Nanobody design against a nucleotidyltransferase domain-containing protein

Our target is a nucleotidyltransferase domain-containing protein from Eubacteriales.

Here is the target sequence: MEKIIEYIKQKYNPLSIILYGSYANGTNNLNSDFDALVISYDHEQFHDTSFVNDIQLDVFVYPASYFDGEFDCNNFIQIFDGKIIVDNEERGKTLQMKVLSYLQNRPQKQKQKWMQMSIGASRCLHE

And here is the starting nanobody, numbered sequentially along its chain: QVQLVESGGGLVQTGDSLRLSCAASGRTSNVRVMGWFRQAPGKERELVAAINVGGGITYYADFAKGRFTISRDNAKNMLYLRMSSLKPEDTAVYYCAAIVGIRSGGSLSIKIYWGQGTQVTVSS

Predicted complex (target, then binder):
């Protein structure tokens, strides 16, 4: 895990690194993907699916400026219980707070998700 | 299934402190986040504070920072909110919430369980 975190730090200049999935809760095995959300000071939006240290990455990178405007909170619900590894300026905590607040209004899985896409914006888009 | 029972609300004066408690029971092993929400008359329910059960990380709304403290007693399945320097604008029904997440086959299923709420009233 430390080698993957160092790779992310060197490549993406992170403000925040938020782990989720099996590596965040310690249930990972030899076949687990390394799931993370990276908030970068300046790196463009990117999905890193590289192999690093024999582990498949599933890392989503966003520039910090993406979160300064309106955004669709549905794209980030996976971090609701995430583990923050790096958090400069509390940008990761701030995003997690928005996700947690959004979840109170989250519709039922498929049916409500479909209706929300048709009717209006999430709480993150209006806050 | 998770059951939540809040207590500790009441009528207090501006500047007073209160501690809210939430007893959790049922299938609590899958609870990933616990938190407090509040709803004042005519307003939407809003997040006050939350705690990540796995990581011990705490989160606070801006209006709560420096005045409110969330804490959890794992052995007793209790969640607490200590509120200090209370103001009339803190008047609301306070709800305990437990957020369950199950990851299976690349999918994430999230459910939120709510208590019935406890009234906090802060008079001038």
């Amino acid at each position: 895990m430390e080698k993957i975190i160092e790779y992310i730090k060197q490549k993406y200049n992170p403000l925040s690194i938020i782990l989720y999935g099996s590596y965040a809760n310690g249930t990972n095995n030899l076949n687990s993907d390394f799931d993370a959300l990276v908030i970068s000071y300046d790196h463009e939006q990117f999905h890193d699916t590289s192999f690093v240290n024999d582990i498949q990455l599933d890392v989503f990178v966003y520039p910090a400026s993406y979160f300064d405007g309106e955004f669709d909170c549905n794209n980030f619900i996976q971090i609701f219980d995430g583990k923050i590894i790096v958090d400069n300026e509390e940008r990761g905590k701030t995003l997690q707070m928005k996700v947690l607040s959004y979840l109170q209004n989250r519709p039922q899985k498929q049916k409500q998700k479909w209706m929300q896409m048709s009717i209006g914006a999430s709480r993150c888009l209006h806050e | 299934q998770v059951q939540l029972v809040e207590s500790g609300g009441g009528l207090v004066q501006t500047g007073d402190s209160l501690r809210l408690s939430c007893a959790a029971s049922g299938r609590t092993s899958n609870v990933r986040v616990m938190g407090w929400f509040r709803q004042a008359p005519g307003k939407e329910r809003e997040l006050v504070a939350a705690i990540n059960v796995g990581g011990g990380i705490t989160y606070y709304a801006d209006f709560a920072k420096g005045r409110f403290t969330i804490s959890r007693d794992n052995a007793k399945n209790m969640l607490y909110l200590r509120m200090s320097s209370l103001k009339p604008e803190d008047t609301a029904v306070y709800y305990c919430a437990a957020i369950v997440g199950i990851r299976s086959g690349g999918s994430l299923s999230i459910k939120i369980y709510w208590g019935q709420g406890t009234q906090v009233t802060v008079s001038s």

Every structure and binding outcome that follows is predicted by computation, not measured.

We begin with p.Ile112Phe in the binder's CDR3, and predicted affinity decreases sharply. Ile112 rests against the target's Leu103. The phenylalanine keeps that contact and adds Gln104, but elsewhere binder Ile99 loses target Leu103, and binder Arg103 loses target Gly21. The larger ring may be gaining its contact at the expense of the loop's overall fit.

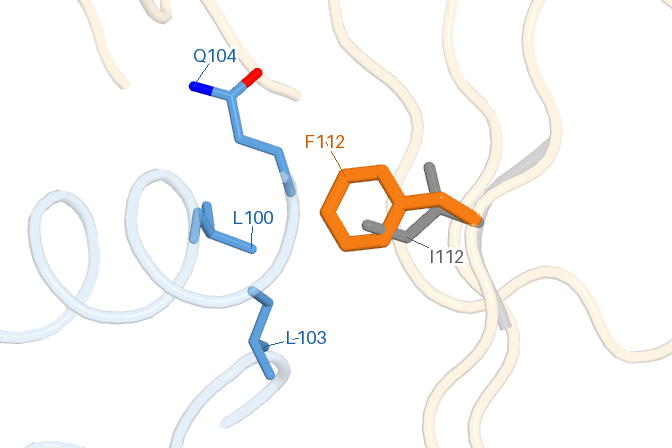
Here is p.Ile112Phe, with the old side chain gray, the new one orange, and target Leu100, Leu103 and Gln104 blue. These views use one predicted model apiece and draw its polar contacts as dashes; the text follows the consensus of the predictions, so the two can differ.

Again from the starting design, we combine p.Asn52Lys in CDR2 with p.Ser109Tyr in CDR3, and the variant ranks far worse. Asn52 hydrogen-bonds to the backbone of target Asp81 and Gly82, while Ser109 only grazes target Lys109. The model cannot place this variant reliably. A long lysine may be unable to reproduce those backbone bonds, but the tyrosine could also be responsible.

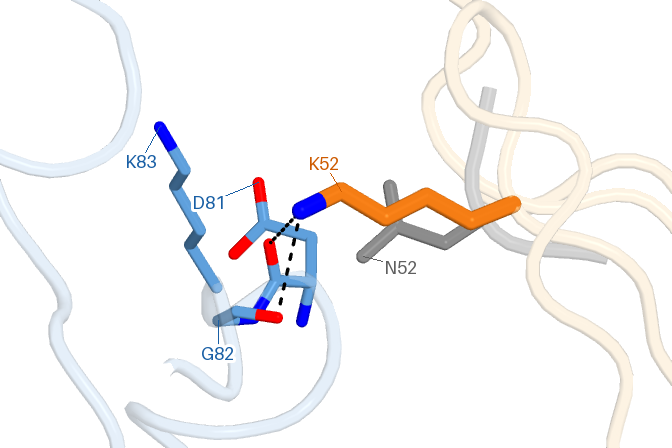
We see p.Asn52Lys with target Asp81, Gly82 and Lys83.

With p.Ser109Ala and p.Ile112Ala, both in CDR3, the nanobody is predicted to bind much worse. No dependable pose emerges, so we reason from the old contacts. Alanine is probably too short to cover target Leu103 as Ile112 does, though the two substitutions are not separated here.

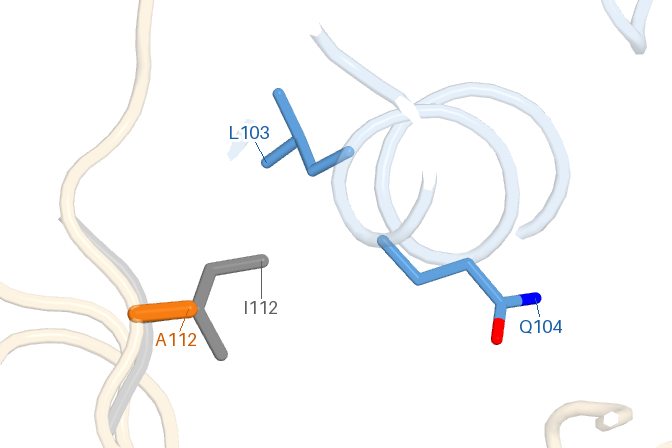
Laid onto the baseline pose, p.Ile112Ala appears with target Leu103 and Gln104.

Next come p.Val33Ile in CDR1 and p.Ile112Leu, a pair that is far less likely to bind, by the model. Val33 nestles against target Phe80, Asp81 and Leu100, and Ile112 against Leu103. Both replacements remain hydrophobic, yet the variant's placement is uncertain, suggesting that shape matters in at least one of these positions.

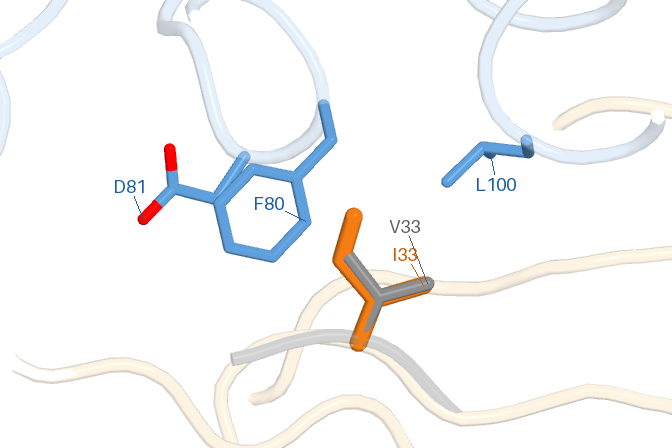
This overlay on the baseline pose shows p.Val33Ile with target Phe80, Asp81 and Leu100.

Pairing p.Tyr59Leu in CDR2 with p.Gly101Arg in CDR3 decreases predicted affinity greatly. Tyr59 lies along the target's helical residues Lys93, Gln96, Met97 and Leu100, hydrogen-bonding to Gln96, while Gly101 brushes target Phe80. Leucine has no hydroxyl for that bond, and arginine adds bulk and charge near an aromatic ring. Without a trustworthy pose, either explanation remains a guess.

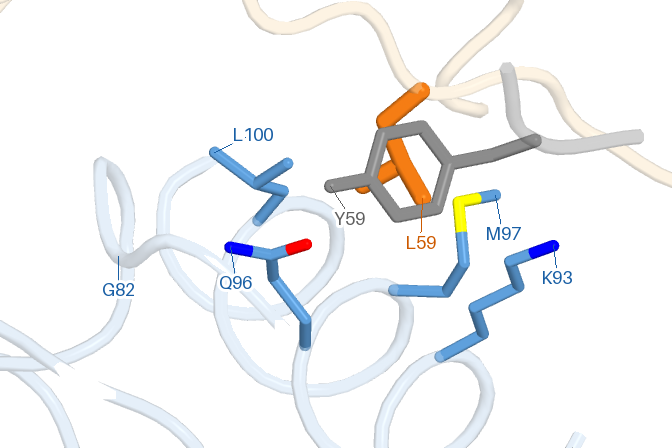
Around p.Tyr59Leu we see target Gly82, Lys93, Gln96, Met97 and Leu100.

Now take p.Arg103Ile with p.Ile112Leu, a CDR3 pair that ranks far worse. In the baseline, Arg103 touches target Gly21, hydrogen-bonds to the backbone of Gln78 and forms a salt bridge with Asp81. An isoleucine side chain can make neither polar interaction. However, the model settles on no clear complex, and the leucine could also disturb the contact with target Leu103.

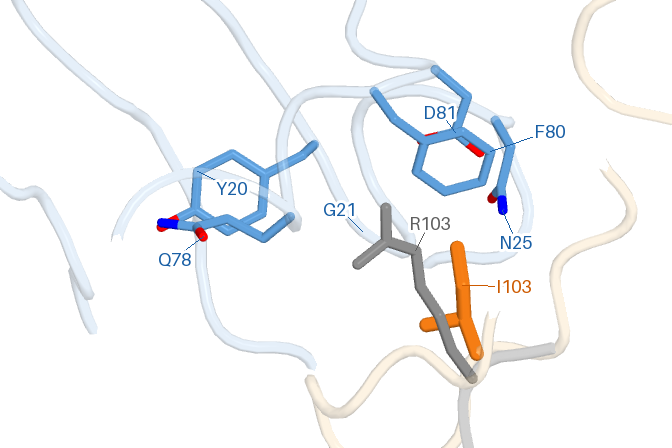
Superimposed on the baseline pose, p.Arg103Ile is drawn with target residues including Gly21, Gln78 and Asp81.

The single substitution p.Lys111Ile, also in CDR3, is predicted to bind better. Neither the lysine nor the isoleucine touches the target consistently, so the contacts do not explain the gain. An effect on the loop's conformation is possible. This variant becomes our baseline.

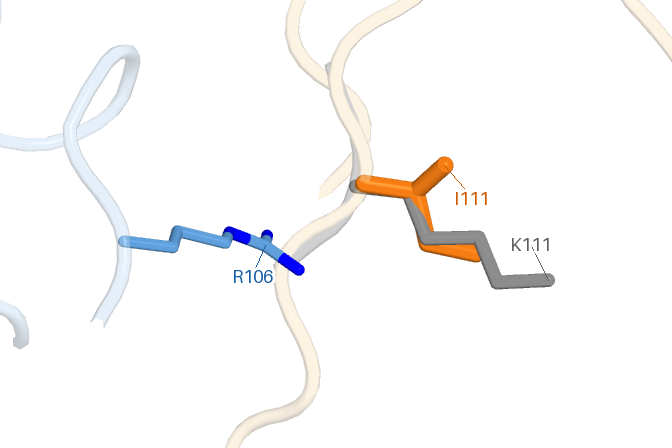
This view shows p.Lys111Ile and target Arg106.

On that background we add p.Asn52Met and p.Ser109Asn, and predicted affinity increases. Asn52 in this baseline hydrogen-bonds to the backbone of target Asp81, whereas methionine lies against Asp81 and reaches Gln96. Binder position 109 has no lasting contact before or after, and binder Ile112 picks up target Gln104. A flexible, uncharged methionine may fill this space well, but the credit belongs to the pair, and both carry forward.

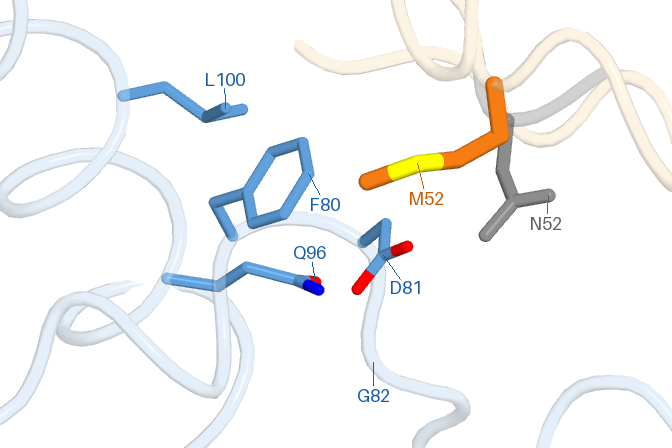
Here p.Asn52Met appears among target Phe80, Asp81, Gly82, Gln96 and Leu100.

The variant with p.Tyr59Arg and, in CDR3, p.Leu108Val is predicted to bind far worse. The nanobody shifts on the target. Position 59 leaves target Lys93, Gln96 and Met97 and merely skims Ala121, while valine gives up Leu108's contacts with target Gln78 and Phe80. The binder also loses Arg32's salt bridge to Asp81, Val33's contact with Leu100 and Arg45's hydrogen bond to Gln104. A positive charge near target Lys93, a shorter side chain at Phe80, or both could drive the move.

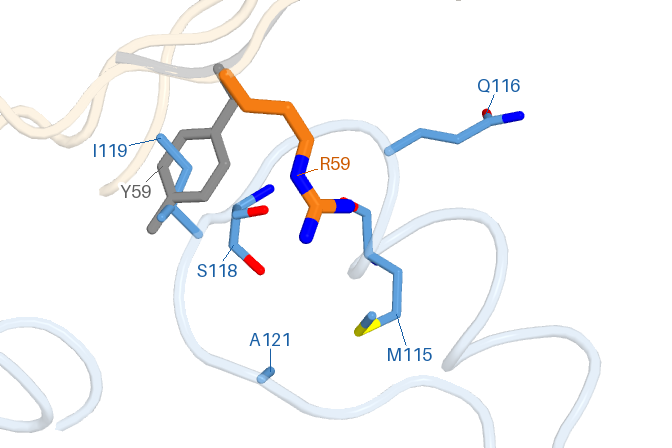
With the old binder laid onto the new pose, p.Tyr59Arg is shown with target Met115, Gln116, Ser118, Ile119 and Ala121.

For p.Val33Glu together with p.Tyr59Ala, the model makes binding much less likely. It finds no convincing arrangement for the complex. Glutamate would bring negative charge beside target Asp81 and the hydrophobic Phe80 and Leu100, while alanine would remove most of the side chain that meets target Lys93, Gln96 and Met97. Either could be costly.

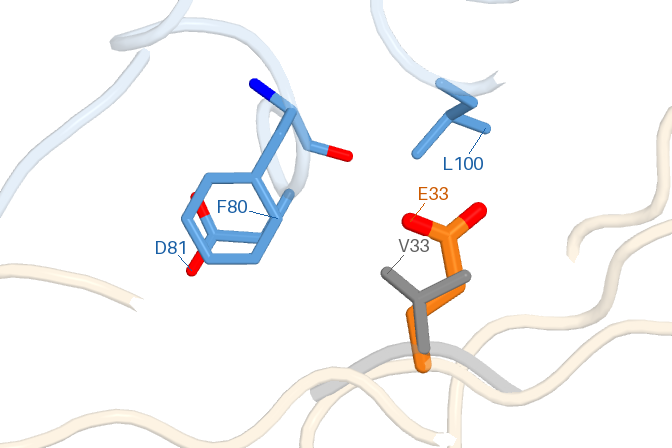
Placed on the baseline pose, p.Val33Glu is seen with target Phe80, Asp81 and Leu100.

On its own, p.Ile110Arg in CDR3 brings a large decrease in predicted affinity. Ile110 sits against target Ile77, Phe80 and Leu103, an entirely hydrophobic patch, and the arginine variant has no reliable pose. Here we can assign the loss to one substitution, and the likely reason is the cost of burying a charge among nonpolar side chains.

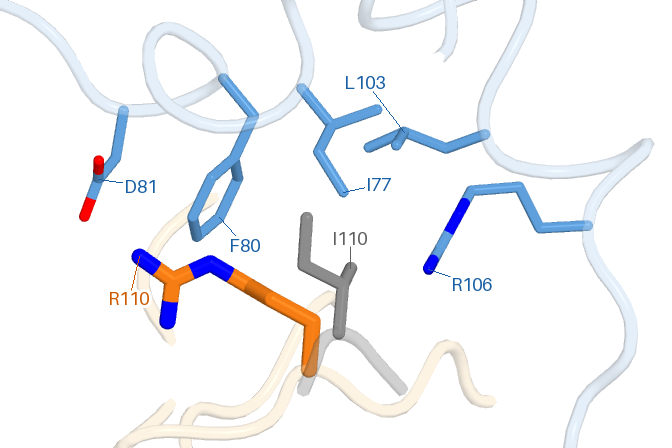
The baseline pose frames p.Ile110Arg with target Ile77, Phe80, Asp81, Leu103 and Arg106.

Combining p.Val33Ile with p.Arg103Ser gives a variant that ranks much worse. Ile33 retains target Phe80 and Leu100 but loses Asp81, and binder Met52 loses target Gln96. Arg103 by now only grazes target Gly21, and serine makes no persistent contact. Extra bulk at position 33 may disturb the local fit, though these modest contact changes do not fully explain so large a drop.

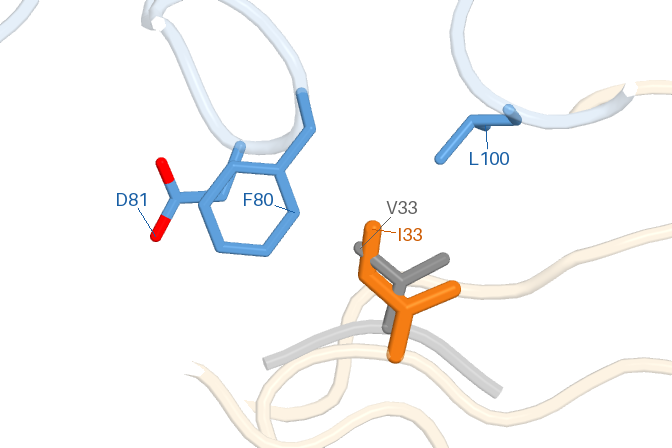
We see p.Val33Ile alongside target Phe80, Asp81 and Leu100.

In CDR2, p.Thr58Ser and p.Tyr59Phe leave predicted affinity about the same. Serine keeps the hydrogen bond from the binder's backbone to target Lys93. Phenylalanine loses the hydrogen bond to target Gln96 but still covers Lys93, Gln96 and Met97, and adds Leu100. The tyrosine hydroxyl therefore seems dispensable in this setting. We keep the existing baseline.

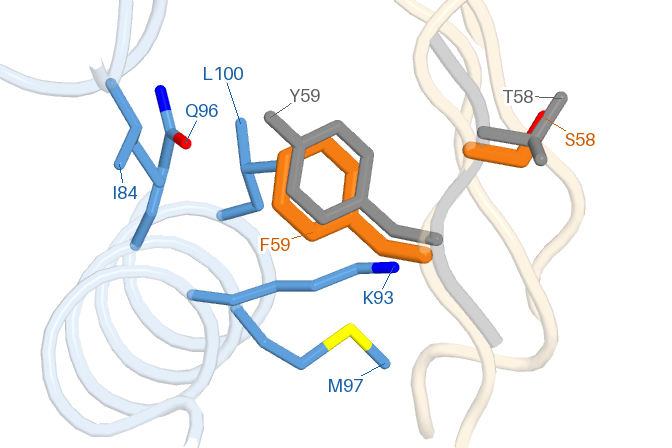
Both p.Tyr59Phe and p.Thr58Ser are drawn with target Ile84, Lys93, Gln96, Met97 and Leu100.

When p.Tyr59Arg accompanies p.Arg103His, the nanobody is predicted to bind much worse. The substitutions replace the ring lying on target Lys93, Gln96 and Met97 and the side chain brushing Gly21, and the new contacts cannot be read with confidence. Repulsion between Arg59 and target Lys93 would fit both variants containing that arginine, although neither tests it alone.

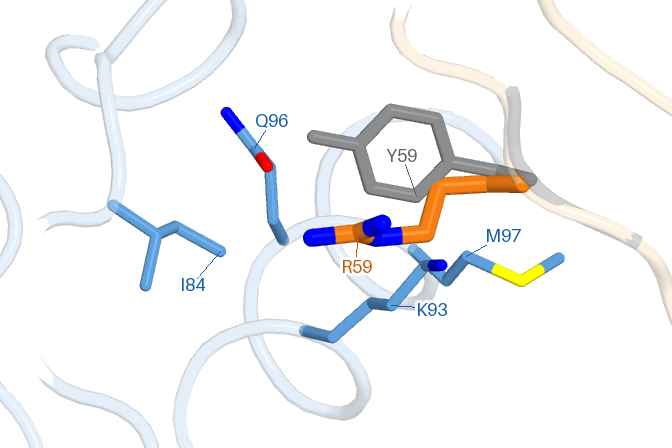
Overlaid on the baseline pose, p.Tyr59Arg appears with target Ile84, Lys93, Gln96 and Met97.

With p.Val33Gln and p.Arg103His, binding is far less likely, by the model. No well-defined pose results. Glutamine is longer and more polar than valine, which may suit target Phe80 and Leu100 poorly. Still, every variant replacing binder Arg103 has ranked far worse, so its faint contact with target Gly21 does not let us dismiss it.

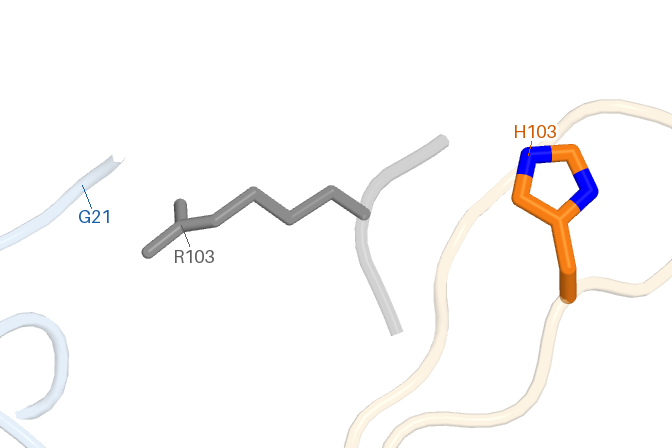
Here p.Arg103His is laid onto the baseline pose with target Gly21.

Now we bring together p.Gly55Asp and p.Tyr59Asn in CDR2, and the variant ranks better. Gly55 has no regular contact, whereas aspartate lightly touches target Lys83. Asn59 gives up target Gln96 but stays against Lys93 and Met97, and hydrogen-bonds to the backbone of Lys93. In the binder's framework, Lys65 gains a salt bridge with target Glu90. The new polar interactions may outweigh the lost ring, though we cannot divide the credit. Both substitutions enter the baseline.

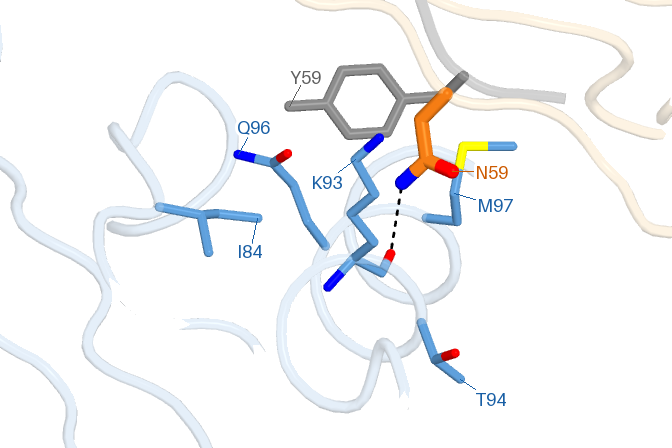
This view shows p.Tyr59Asn with target Ile84, Lys93, Thr94, Gln96 and Met97.

From there, p.Thr58Ile with p.Ile110Val decreases predicted affinity. Position 58 trades its backbone hydrogen bond to target Lys93 for a glancing touch, and binder Asn59 loses its bond to that residue's backbone. Val110 keeps target Phe80 and Leu103 but no longer reaches Ile77. Both the polar and the hydrophobic losses may contribute, and neither substitution is kept.

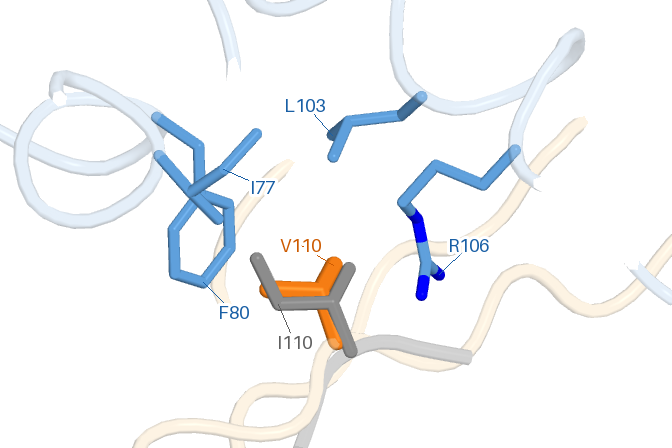
Around p.Ile110Val we see target Ile77, Phe80, Leu103 and Arg106.

The best design overall therefore carries p.Asn52Met, p.Gly55Asp, p.Tyr59Asn, p.Ser109Asn and p.Lys111Ile. It is predicted to bind far better than the starting nanobody, and its interface is modelled with confidence.

Here is its sequence: QVQLVESGGGLVQTGDSLRLSCAASGRTSNVRVMGWFRQAPGKERELVAAIMVGDGITNYADFAKGRFTISRDNAKNMLYLRMSSLKPEDTAVYYCAAIVGIRSGGSLNIIIYWGQGTQVTVSS

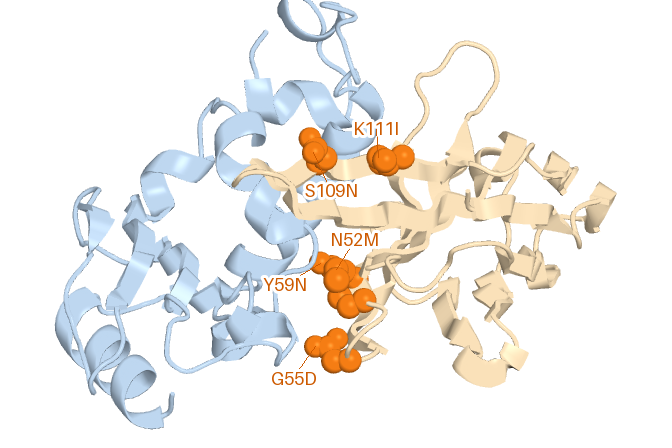
The whole final complex shows the target in pale blue and the binder in pale orange, with side chains that differ from the start as orange spheres.

So what does this target want from a binder? The predictions favor closely fitted aliphatic side chains over its Ile77, Phe80, Leu100 and Leu103, supplied by the binder's Val33, Ile99, Leu108, Ile110 and Ile112. Binder Arg32 adds contact with target Phe80 and Asp81. The framework takes part as well: Phe37 and Trp114 lie against target Gln104, Arg45 hydrogen-bonds to it, and Leu47 covers target Met97, Leu100 and Ser101.

Around CDR2, the predictions favor uncharged side chains at binder positions 52 and 59, with methionine reaching target Asp81 and Gln96 and asparagine bonding to the backbone of Lys93. A small threonine or serine at 58 preserves its own backbone bond to Lys93. Complementary charges sit nearby, with binder Asp55 close to target Lys83 and binder Lys65 paired with Glu90. Isoleucine is also favored over lysine at binder position 111, for reasons the contacts leave open.

The clearest things to avoid in the binder, by the model, are arginine at 110 and phenylalanine at 112, each tested alone. Paired substitutions argue more tentatively against positive charge at 52 or 59, larger or polar residues at 33, shorter ones at 108, 110 or 112, and replacing Arg103. On this hydrophobic patch, the predictions favor keeping each side chain's shape as well as its chemistry.